Biochemist: The target is a bacterial addiction module antidote protein: MKHEINDFDPAEYLDNDEMIAGYLSDALETQDPAFIADAIGVVARAKGMKRVAEDAGVSRESLYRALSANGNPEFGTVLKVLASLNIKLIAQPDSVKPHNTAA

The starting nanobody, numbered sequentially along its chain, is: QVQLQESGGGLVQPGGSLRLSCAASGFTTGISSMSWVRQAPGEGREWVSTIFWLSGVPYYADSVEGRFTIARDNVKNTLYLLMDSLKSDDTAVYYCARFDILYGGPWTFYWGQGTQVTVSS

Computed backbone of the complex, before any changes:
């Protein structure tokens, strides 16, 4: 599909802290570790994998592997990556599942 | 092949209210968000609001916060924008947009055809 010139660029979508938090919150709702790792990797690549790896204290190569669908990152690494992305984890009871919101 | 169809636009007096709807069809696997984006005559597109589909967490542009409410019905795959306290500055074509990030795949953006909202002064 040919792209037309426009003011809204989807590639810049994940350059906003609130949008990043919303995206990662949806990934966490899946409760799928492989999907969650991959989603964190998508955000890290969008923000710049080199900078995120530096902030987390790991090599870029290690971070690429850890934040893939086949990766199994250590939780400490996950927390450091999330900190580099300005994301803090907060525990919430699983007593109400996401569903329809009345309009 | 996601398809988006907006409805609910119209002519309204200042201070009035409207509810926009956007019916989504098609299937993707991955994380998605849906947004409202508007374009006034002779202007660029302006982001209005976004909701993340699984969590239902909403975000708003400063210009509409407190007046507009974004909502979704994930059973009907329908996005809503409830617009209250409408002003002439809200006159625009309102587009529904869907942004998908597929598991291991590329980012995909889908755009509706738009619905006209006119707030008469």
């Amino acid at each position: 599909m040919k792209h037309e010139i426009n003011d809204f660029d989807p590639a810049e979508y994940l350059d906003n802290d609130e949008m990043i938090a919303g995206y990662l919150s949806d990934a966490l709702e899946t409760q799928d570790p492989a999907f969650i790792a991959d989603a964190i990797g998508v955000v890290a690549r969008a923000k710049g994998m080199k900078r995120v790896a530096e902030d987390a204290g790991v090599s870029r190569e290690s971070l690429y592997r850890a934040l893939s669908a086949n990766g199994n990152p250590e939780f400490g690494t996950v927390l450091k990556v999330l900190a580099s992305l300005n994301i803090k984890l907060i525990a919430q009871p699983d007593s109400v599942k996401p569903h329809n919101t009345a309009a | 092949q996601v398809q988006l169809q907006e409805s609910g636009g119209g002519l309204v007096q200042p201070g009035g209210s409207l509810r926009l709807s956007c019916a989504a069809s098609g299937f993707t696997t991955g994380i998605s968000s849906m947004s409202w984006v508007r374009q006034a005559p002779g202007e660029g597109r302006e982001w209005v609001s976004t909701i993340f589909w699984l969590s239902g967490v909403p975000y708003y542009a400063d210009s509409v916060e407190g007046r507009f409410t974004i909502a979704r019905d994930n059973v009907k795959n329908t996005l809503y924008l409830l617009m209250d306290s409408l002003k002439s500055d809200d006159t625009a074509v309102y587009y529904c947009a869907r942004f998908d990030i597929l598991y291991g795949g590329p980012w995909t953006f889908y755009w509706g055809q738009g619905t006209q909202v006119t707030v008469s002064s």

Structural biologist: All the structures and binding outcomes here are computational predictions, with no measurements behind them.

Biochemist: What happens with F52N, L54N and Y103K in the binder?

Structural biologist: Binder Phe52 rests on target Tyr13, Met19, Gly22 and Tyr23, Leu54 on target Asp26 and Glu29, and Tyr103 on target Phe35 and Ala69. Predicted affinity is lower than for the starting design, our reference. The variant cannot be placed reliably, but three polar replacements probably sacrifice hydrophobic packing.

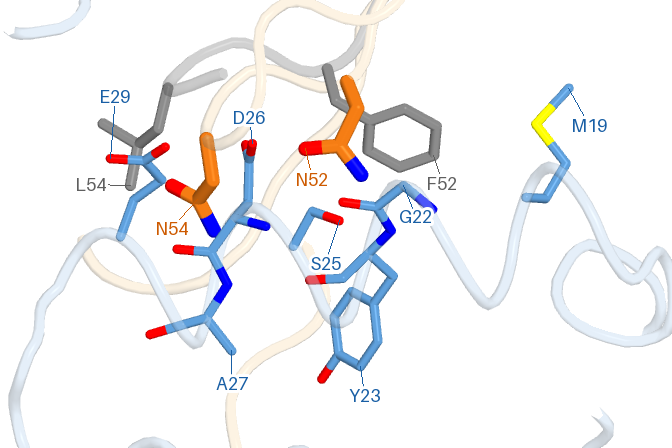
F52N and L54N are overlaid on the reference pose, with old side chains gray, new ones orange, and target residues, including Tyr23 and Asp26, blue. Dashes in these pictures mark polar contacts in a single prediction; only those that persist from model to model count as bonds in the text.

Biochemist: What about F52R, Y59K and I101L?

Structural biologist: Besides Phe52, this changes binder Tyr59, which touches target Glu18 and Met19 and hydrogen-bonds to the Glu18 backbone, and Ile101, which meets target Tyr23. The variant comes out behind in the prediction. Its contacts are uncertain, though two positive charges may be poor substitutes for aromatic rings on this helical surface.

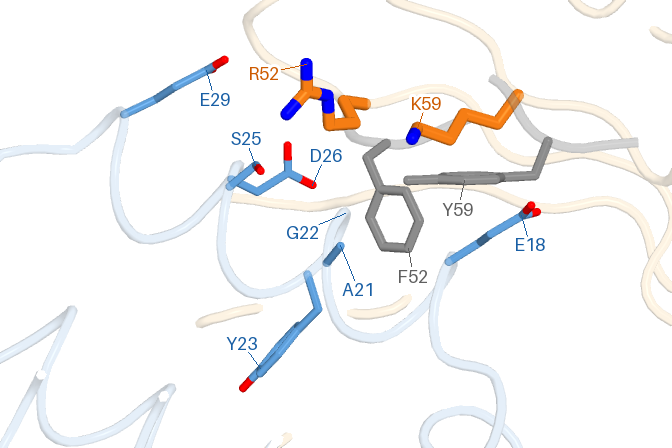
F52R and Y59K are shown with target Glu18, Gly22, Tyr23 and Asp26.

Biochemist: And I31Y, F52S, F99I and Y103H together?

Structural biologist: Binder Ile31 lies against target Tyr23, Ala27 and Phe35, and Phe99 against target Pro10 and Tyr13, with Phe52 and Tyr103 placed as before. This combination underperforms in silico. No dependable pose emerges, but serine could hardly fill the space left by the Phe52 ring.

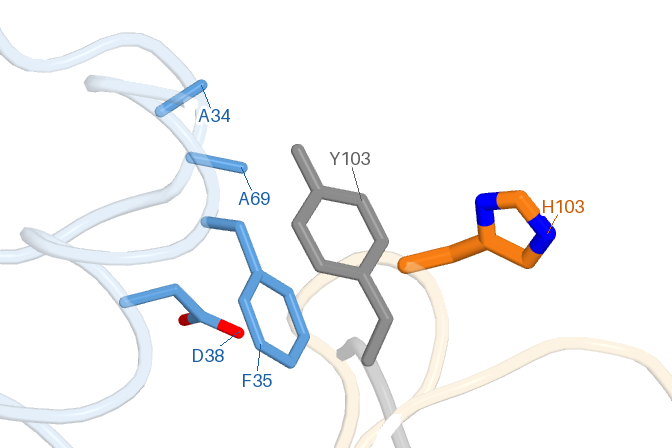
Y103H is shown with target Ala34, Phe35, Asp38 and Ala69.

Biochemist: How do I31F, F99V and G104A fare?

Structural biologist: Binder Ile31 and Phe99 cover those same patches, while the Gly104 backbone hydrogen-bonds to target Asp38. Predicted affinity is about the same, so the reference stays. The geometry is unresolved, but keeping the side chains nonpolar may make these size changes tolerable.

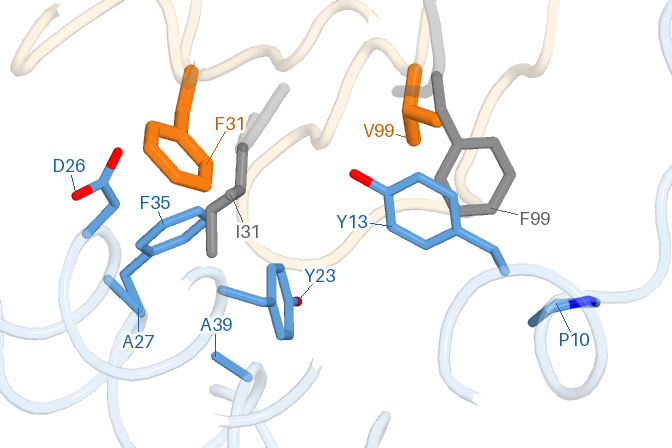
I31F and F99V appear with target Pro10, Tyr13, Tyr23 and Phe35.

Biochemist: What do I31Q, F52D and Y103H do?

Structural biologist: The original binder residues together cover target Met19, Tyr23, Phe35 and their neighbors. The modelled interaction gets weaker. Without a trustworthy pose I can only infer why: aspartate would remove a ring and put negative charge near target Asp26, although the other mutations may contribute.

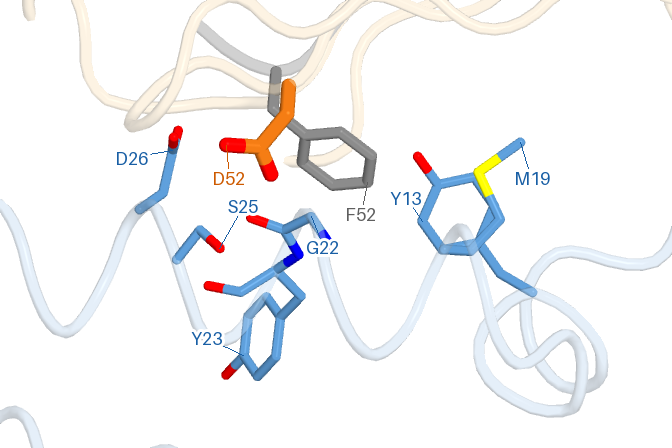
F52D is overlaid on the reference pose beside target Met19, Tyr23 and Asp26.

Biochemist: What about F109E alone?

Structural biologist: Phe109, in the binder's CDR3 loop, sits against target Phe8 and Pro10. The variant comes out level in the prediction and is not kept. Glutamate only grazes Pro10, and binder Tyr59 loses its hydrogen bond. However, binder Phe99 gains target Phe8 and binder Trp107 gains target Tyr13, which may compensate.

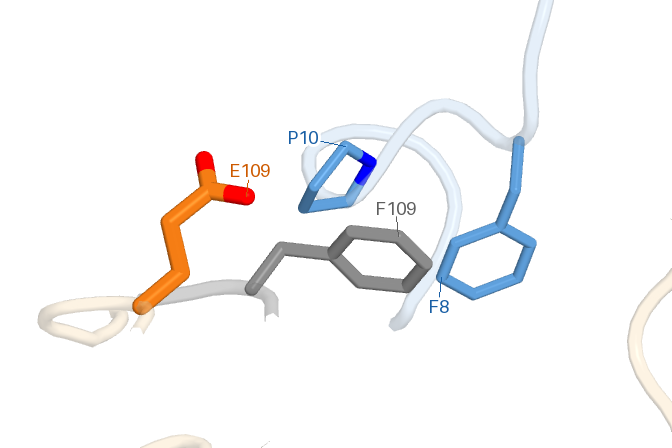
F109E is shown with target Phe8 and Pro10.

Biochemist: And S55I, F99L and G104A?

Structural biologist: Binder Ser55 hydrogen-bonds to target Asp26 through both side chain and backbone, Phe99 touches target Pro10 and Tyr13, and Gly104 bonds to target Asp38. The modelled interaction holds about steady. In a shifted pose, Ile55 lies on target Gly22, Ser25 and Asp26, Leu99 retains Tyr13, and both backbone bonds survive. New packing may offset the lost hydroxyl bond.

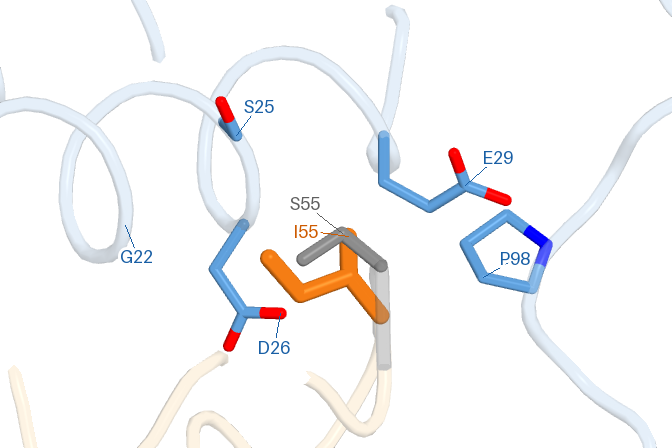
S55I appears with target Gly22, Ser25, Asp26 and Glu29.

Biochemist: What does F52W do by itself?

Structural biologist: Phe52, in the binder's CDR2 loop, spans target Tyr13, Met19, Gly22 and Tyr23. Predicted affinity is essentially unchanged, so the reference keeps phenylalanine. Tryptophan preserves those contacts and adds target Asp26, while binder Ser55 reaches target Ser25. Either aromatic side chain seems able to cover this patch.

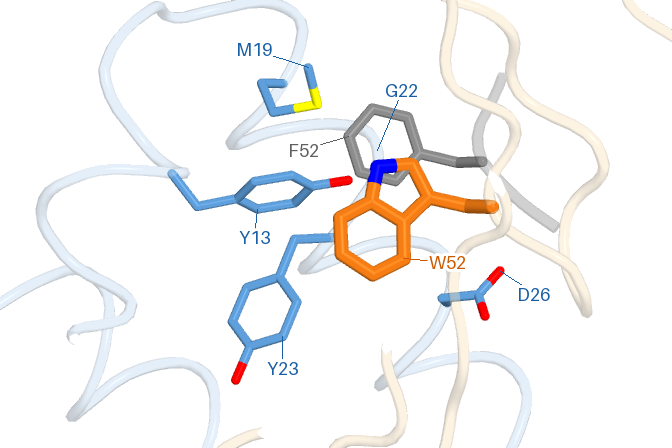
F52W is shown with target Tyr13, Met19, Gly22, Tyr23 and Asp26.

Biochemist: And L102G?

Structural biologist: Binder Leu102, in CDR3, has no consistent contact with the target. The variant roughly matches the reference in silico. Glycine only brushes target Phe35 and Asp38, suggesting that the leucine side chain contributes little.

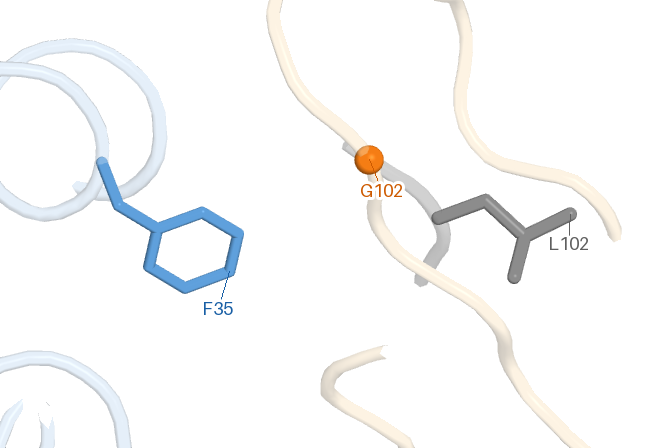
L102G is shown with target Phe35.

Biochemist: What about I31V, S32T, S33A and F52W?

Structural biologist: In the binder's CDR1 loop, Ile31 contacts target Tyr23, Ala27 and Phe35, Ser32 skims target Asp26, and Ser33 hydrogen-bonds to target Tyr13, which Phe52 also touches. Predicted affinity stays about level, and the reference stands. Alanine cannot make the serine's side-chain bond, but the pose is too uncertain to show whether anything compensates.

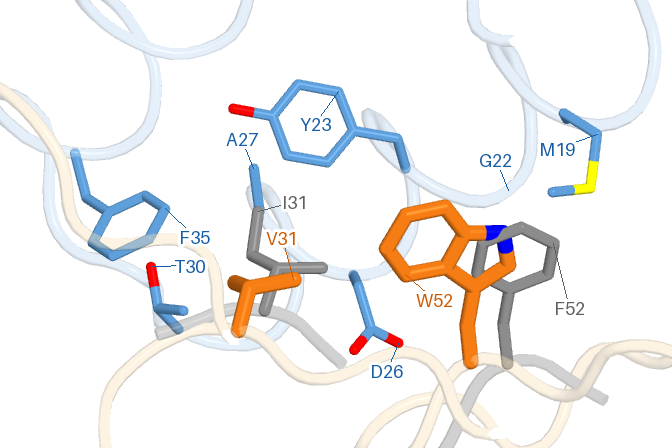
F52W and I31V appear with target Gly22, Tyr23, Asp26 and Phe35.

Biochemist: How about L54Q, Y59D, F99L and Y103H?

Structural biologist: Binder Leu54 meets target Asp26 and Glu29, Tyr59 target Glu18 and Met19, Phe99 target Pro10 and Tyr13, and Tyr103 target Phe35 and Ala69. This set comes out behind in the prediction. Its placement is unreliable, but an aspartate near target Glu18 could both lose packing and introduce repulsion.

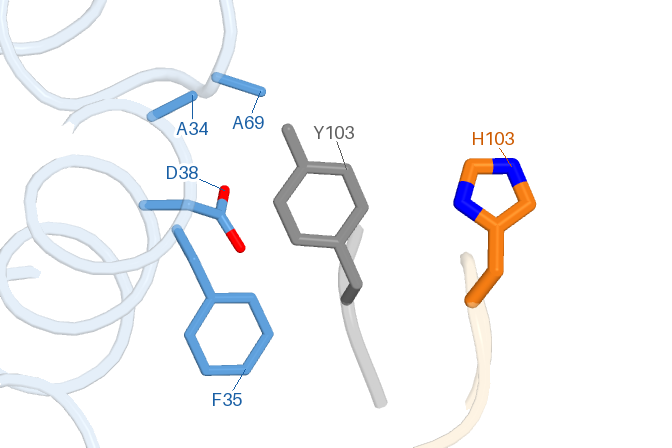
Y103H is overlaid on the reference pose beside target Phe35, Asp38 and Ala69.

Biochemist: What happens with L54W?

Structural biologist: Binder Leu54 leans on target Asp26 and Glu29, with a backbone hydrogen bond to Asp26. The modelled interaction is about as strong as before. Tryptophan keeps that bond and reaches target Thr30, but the pose shifts: binder Ile31 loses target Tyr23 and Ala27, and binder Thr50 loses target Met19. The gains and losses may cancel.

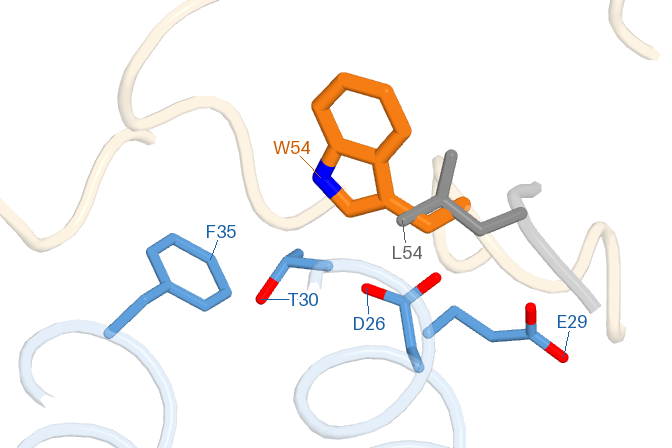
L54W is shown with target Asp26, Glu29, Thr30 and Phe35.

Biochemist: And P106K?

Structural biologist: Binder Pro106, in CDR3, makes no lasting target contact. Predicted affinity is higher, and this variant becomes the reference. Lysine makes no lasting contact either, so direct contacts do not explain the gain. The pose shifts, perhaps because removing proline changes the shapes available to the loop.

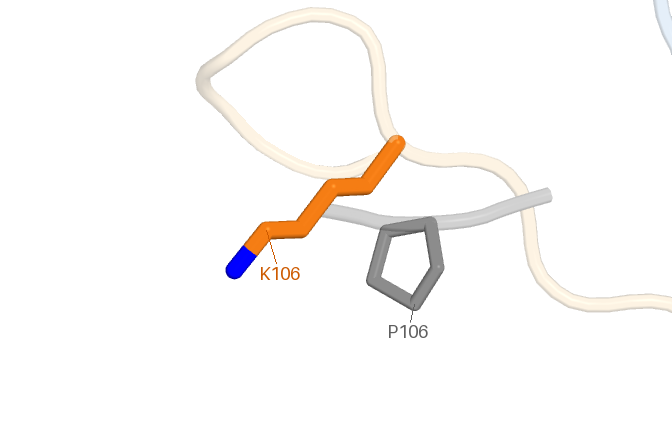
P106K is shown with no target residue close enough to draw.

Biochemist: With Lys106 in place, what do F52R, F99W, G104Q and F109D do?

Structural biologist: Binder Phe52 now covers target Met19, Gly22, Tyr23 and Asp26. Phe99 meets target Phe8 and Tyr13, Gly104 bonds to target Asp38, and Phe109 meets target Phe8 and Pro10. The modelled interaction gets much weaker. There is no reliable pose, but exchanging two rings for charges while enlarging two other residues could disrupt several patches at once.

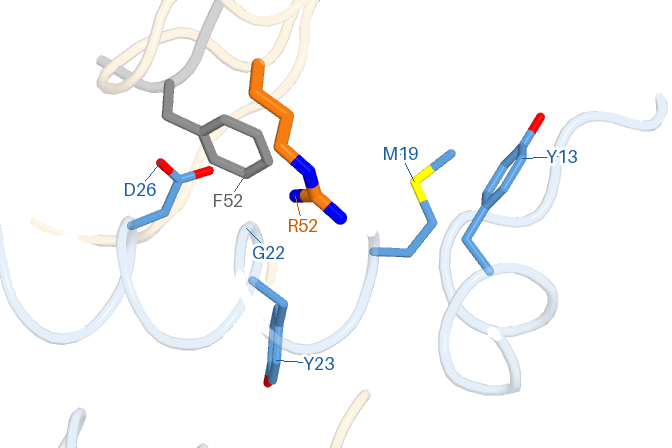
F52R appears with target Tyr13, Met19, Tyr23 and Asp26.

Biochemist: What about G30D, F99P and T108S?

Structural biologist: Binder Gly30 just reaches target Phe35, Phe99 lies on target Phe8 and Tyr13, and Thr108 has no regular target partner. The variant underperforms by a wide margin in silico. Its contacts cannot be assigned with confidence. Proline might distort the base of CDR3, or replacing the flexible glycine might strain CDR1.

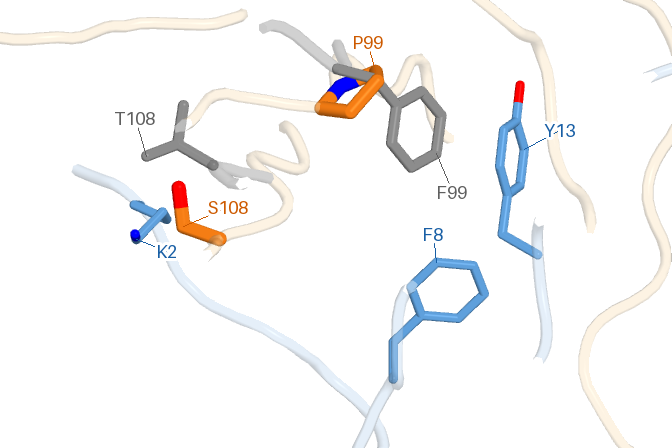
F99P and T108S are overlaid on the reference pose with target Lys2, Phe8 and Tyr13.

Biochemist: And I31V, F52W and W107I?

Structural biologist: In this reference, binder Ile31 touches target Asp26, Ala27 and Phe35, Phe52 covers target Met19, Gly22, Tyr23 and Asp26, and Trp107 touches target Pro10. The variant comes out far ahead in the prediction, and all three mutations join the reference. Val31 trades target Ala27 for Tyr23, Trp52 trades target Met19 for Tyr13, and Ile107 keeps Pro10. Binder Tyr103 also gains target Asp38.

The resized hydrophobic side chains may fit together better. I31V and F52W appear in an earlier neutral variant, but that one also alters both neighboring CDR1 serines and lacks Lys106, so W107I cannot take sole credit.

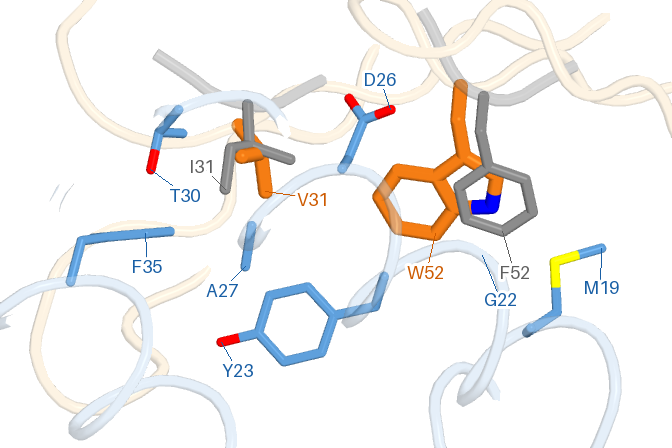
F52W and I31V are shown with target Met19, Tyr23, Asp26 and Phe35.

Biochemist: How do V57L, F99I, L102G and T108F fare?

Structural biologist: Binder Val57 and Thr108 have no persistent target contacts, Phe99 meets target Phe8 and Tyr13, and Leu102 grazes target Phe35 and Asp38. The variant outperforms the reference in silico and replaces it. Ile99 sits on target Pro10 and Tyr13, Leu57 brushes target Ser25, Gly102 remains marginal, and Phe108 finds no steady partner.

Elsewhere, binder framework residues Ala71 and Tyr80 pick up Asn100 and Ala102, respectively, in the target's tail. That may help, but chain ends are often mobile, and the local contacts do not clearly explain the gain.

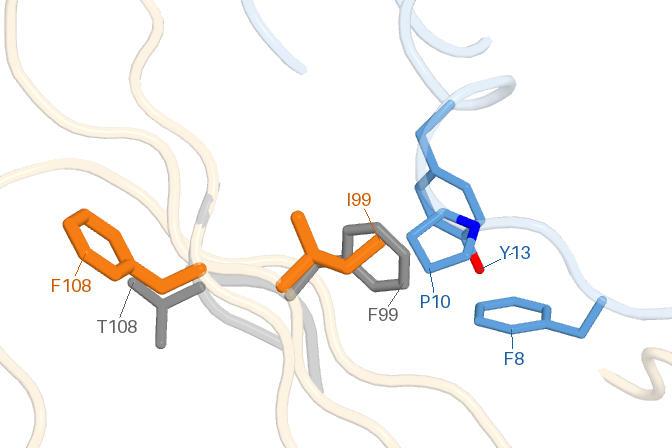
F99I and T108F appear with target Phe8, Pro10 and Tyr13.

Biochemist: What does F109E do in this background?

Structural biologist: Binder Phe109 still rests on target Phe8 and Pro10. Predicted affinity hardly moves, so phenylalanine stays. Glutamate only skims Phe8, and binder Ala71 loses target Asn100. Once again, the ring seems dispensable despite its contacts.

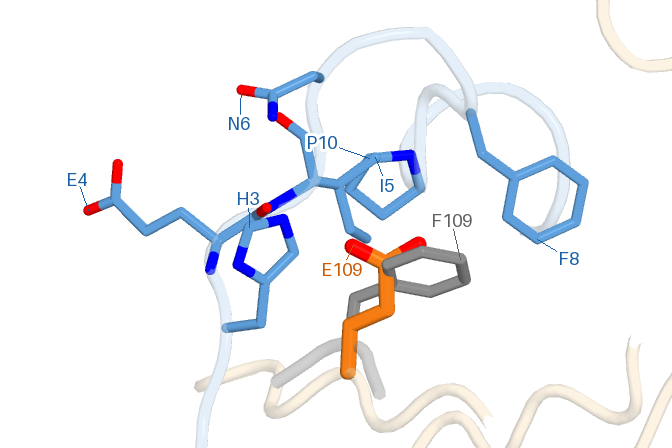
F109E is shown with target Asn6, Phe8 and Pro10.

Biochemist: And Y103H alone?

Structural biologist: Binder Tyr103 spreads across target Ala34, Phe35, Asp38 and Ala69. The prediction is roughly a tie, leaving the reference unchanged. Histidine retains only Phe35, so ring contact with that residue may be enough. This also suggests that Y103H need not be what weakens the modelled interaction in earlier combinations, although their background differs.

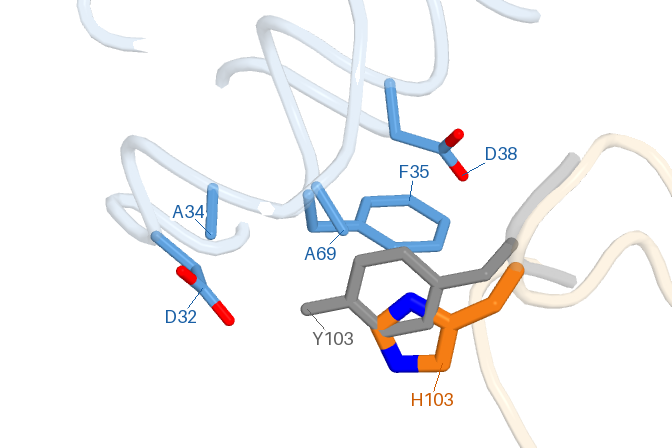
Y103H appears with target Ala34, Phe35, Asp38 and Ala69.

Biochemist: Which design is best overall?

Structural biologist: It carries I31V, F52W, V57L, F99I, L102G, P106K, W107I and T108F. Its predicted affinity is much higher than the starting nanobody's, and its interface is modelled with moderate confidence.

Its sequence is: QVQLQESGGGLVQPGGSLRLSCAASGFTTGVSSMSWVRQAPGEGREWVSTIWWLSGLPYYADSVEGRFTIARDNVKNTLYLLMDSLKSDDTAVYYCARIDIGYGGKIFFYWGQGTQVTVSS

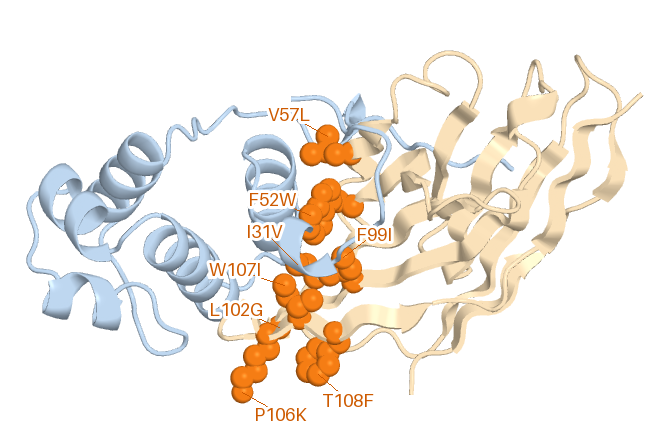
The whole final complex shows the target in pale blue and the binder in pale orange, with side chains that differ from the start as orange spheres.

Biochemist: So what does this target want from a binder?

Structural biologist: The predictions favor hydrophobic coverage of its helices, anchored by hydrogen bonds to two aspartates. Binder Val31, Trp52 and Ile101 gather around target Tyr23, while binder Tyr59 covers target Glu18 and Met19, and a ring at binder position 103 meets target Phe35. The backbones of binder residues 53 to 55 and the Ser55 hydroxyl hold target Asp26, and the binder's Gly104 backbone holds target Asp38.

Toward the target's N terminus, binder position 99 suits a hydrophobic residue such as isoleucine against target Pro10 and Tyr13. Binder Val37, Trp47, Phe109 and Trp111 surround target Phe8, though position 109 tolerates glutamate. Lysine is favored over proline at binder position 106, and Val31, Trp52 and Ile107 are favored as a set.

The predictions argue against nonaromatic polar or charged residues at binder position 52, charges at 59 and proline at 99. Each warning comes from variants with several mutations, and the most consistent pattern favors keeping position 52 aromatic.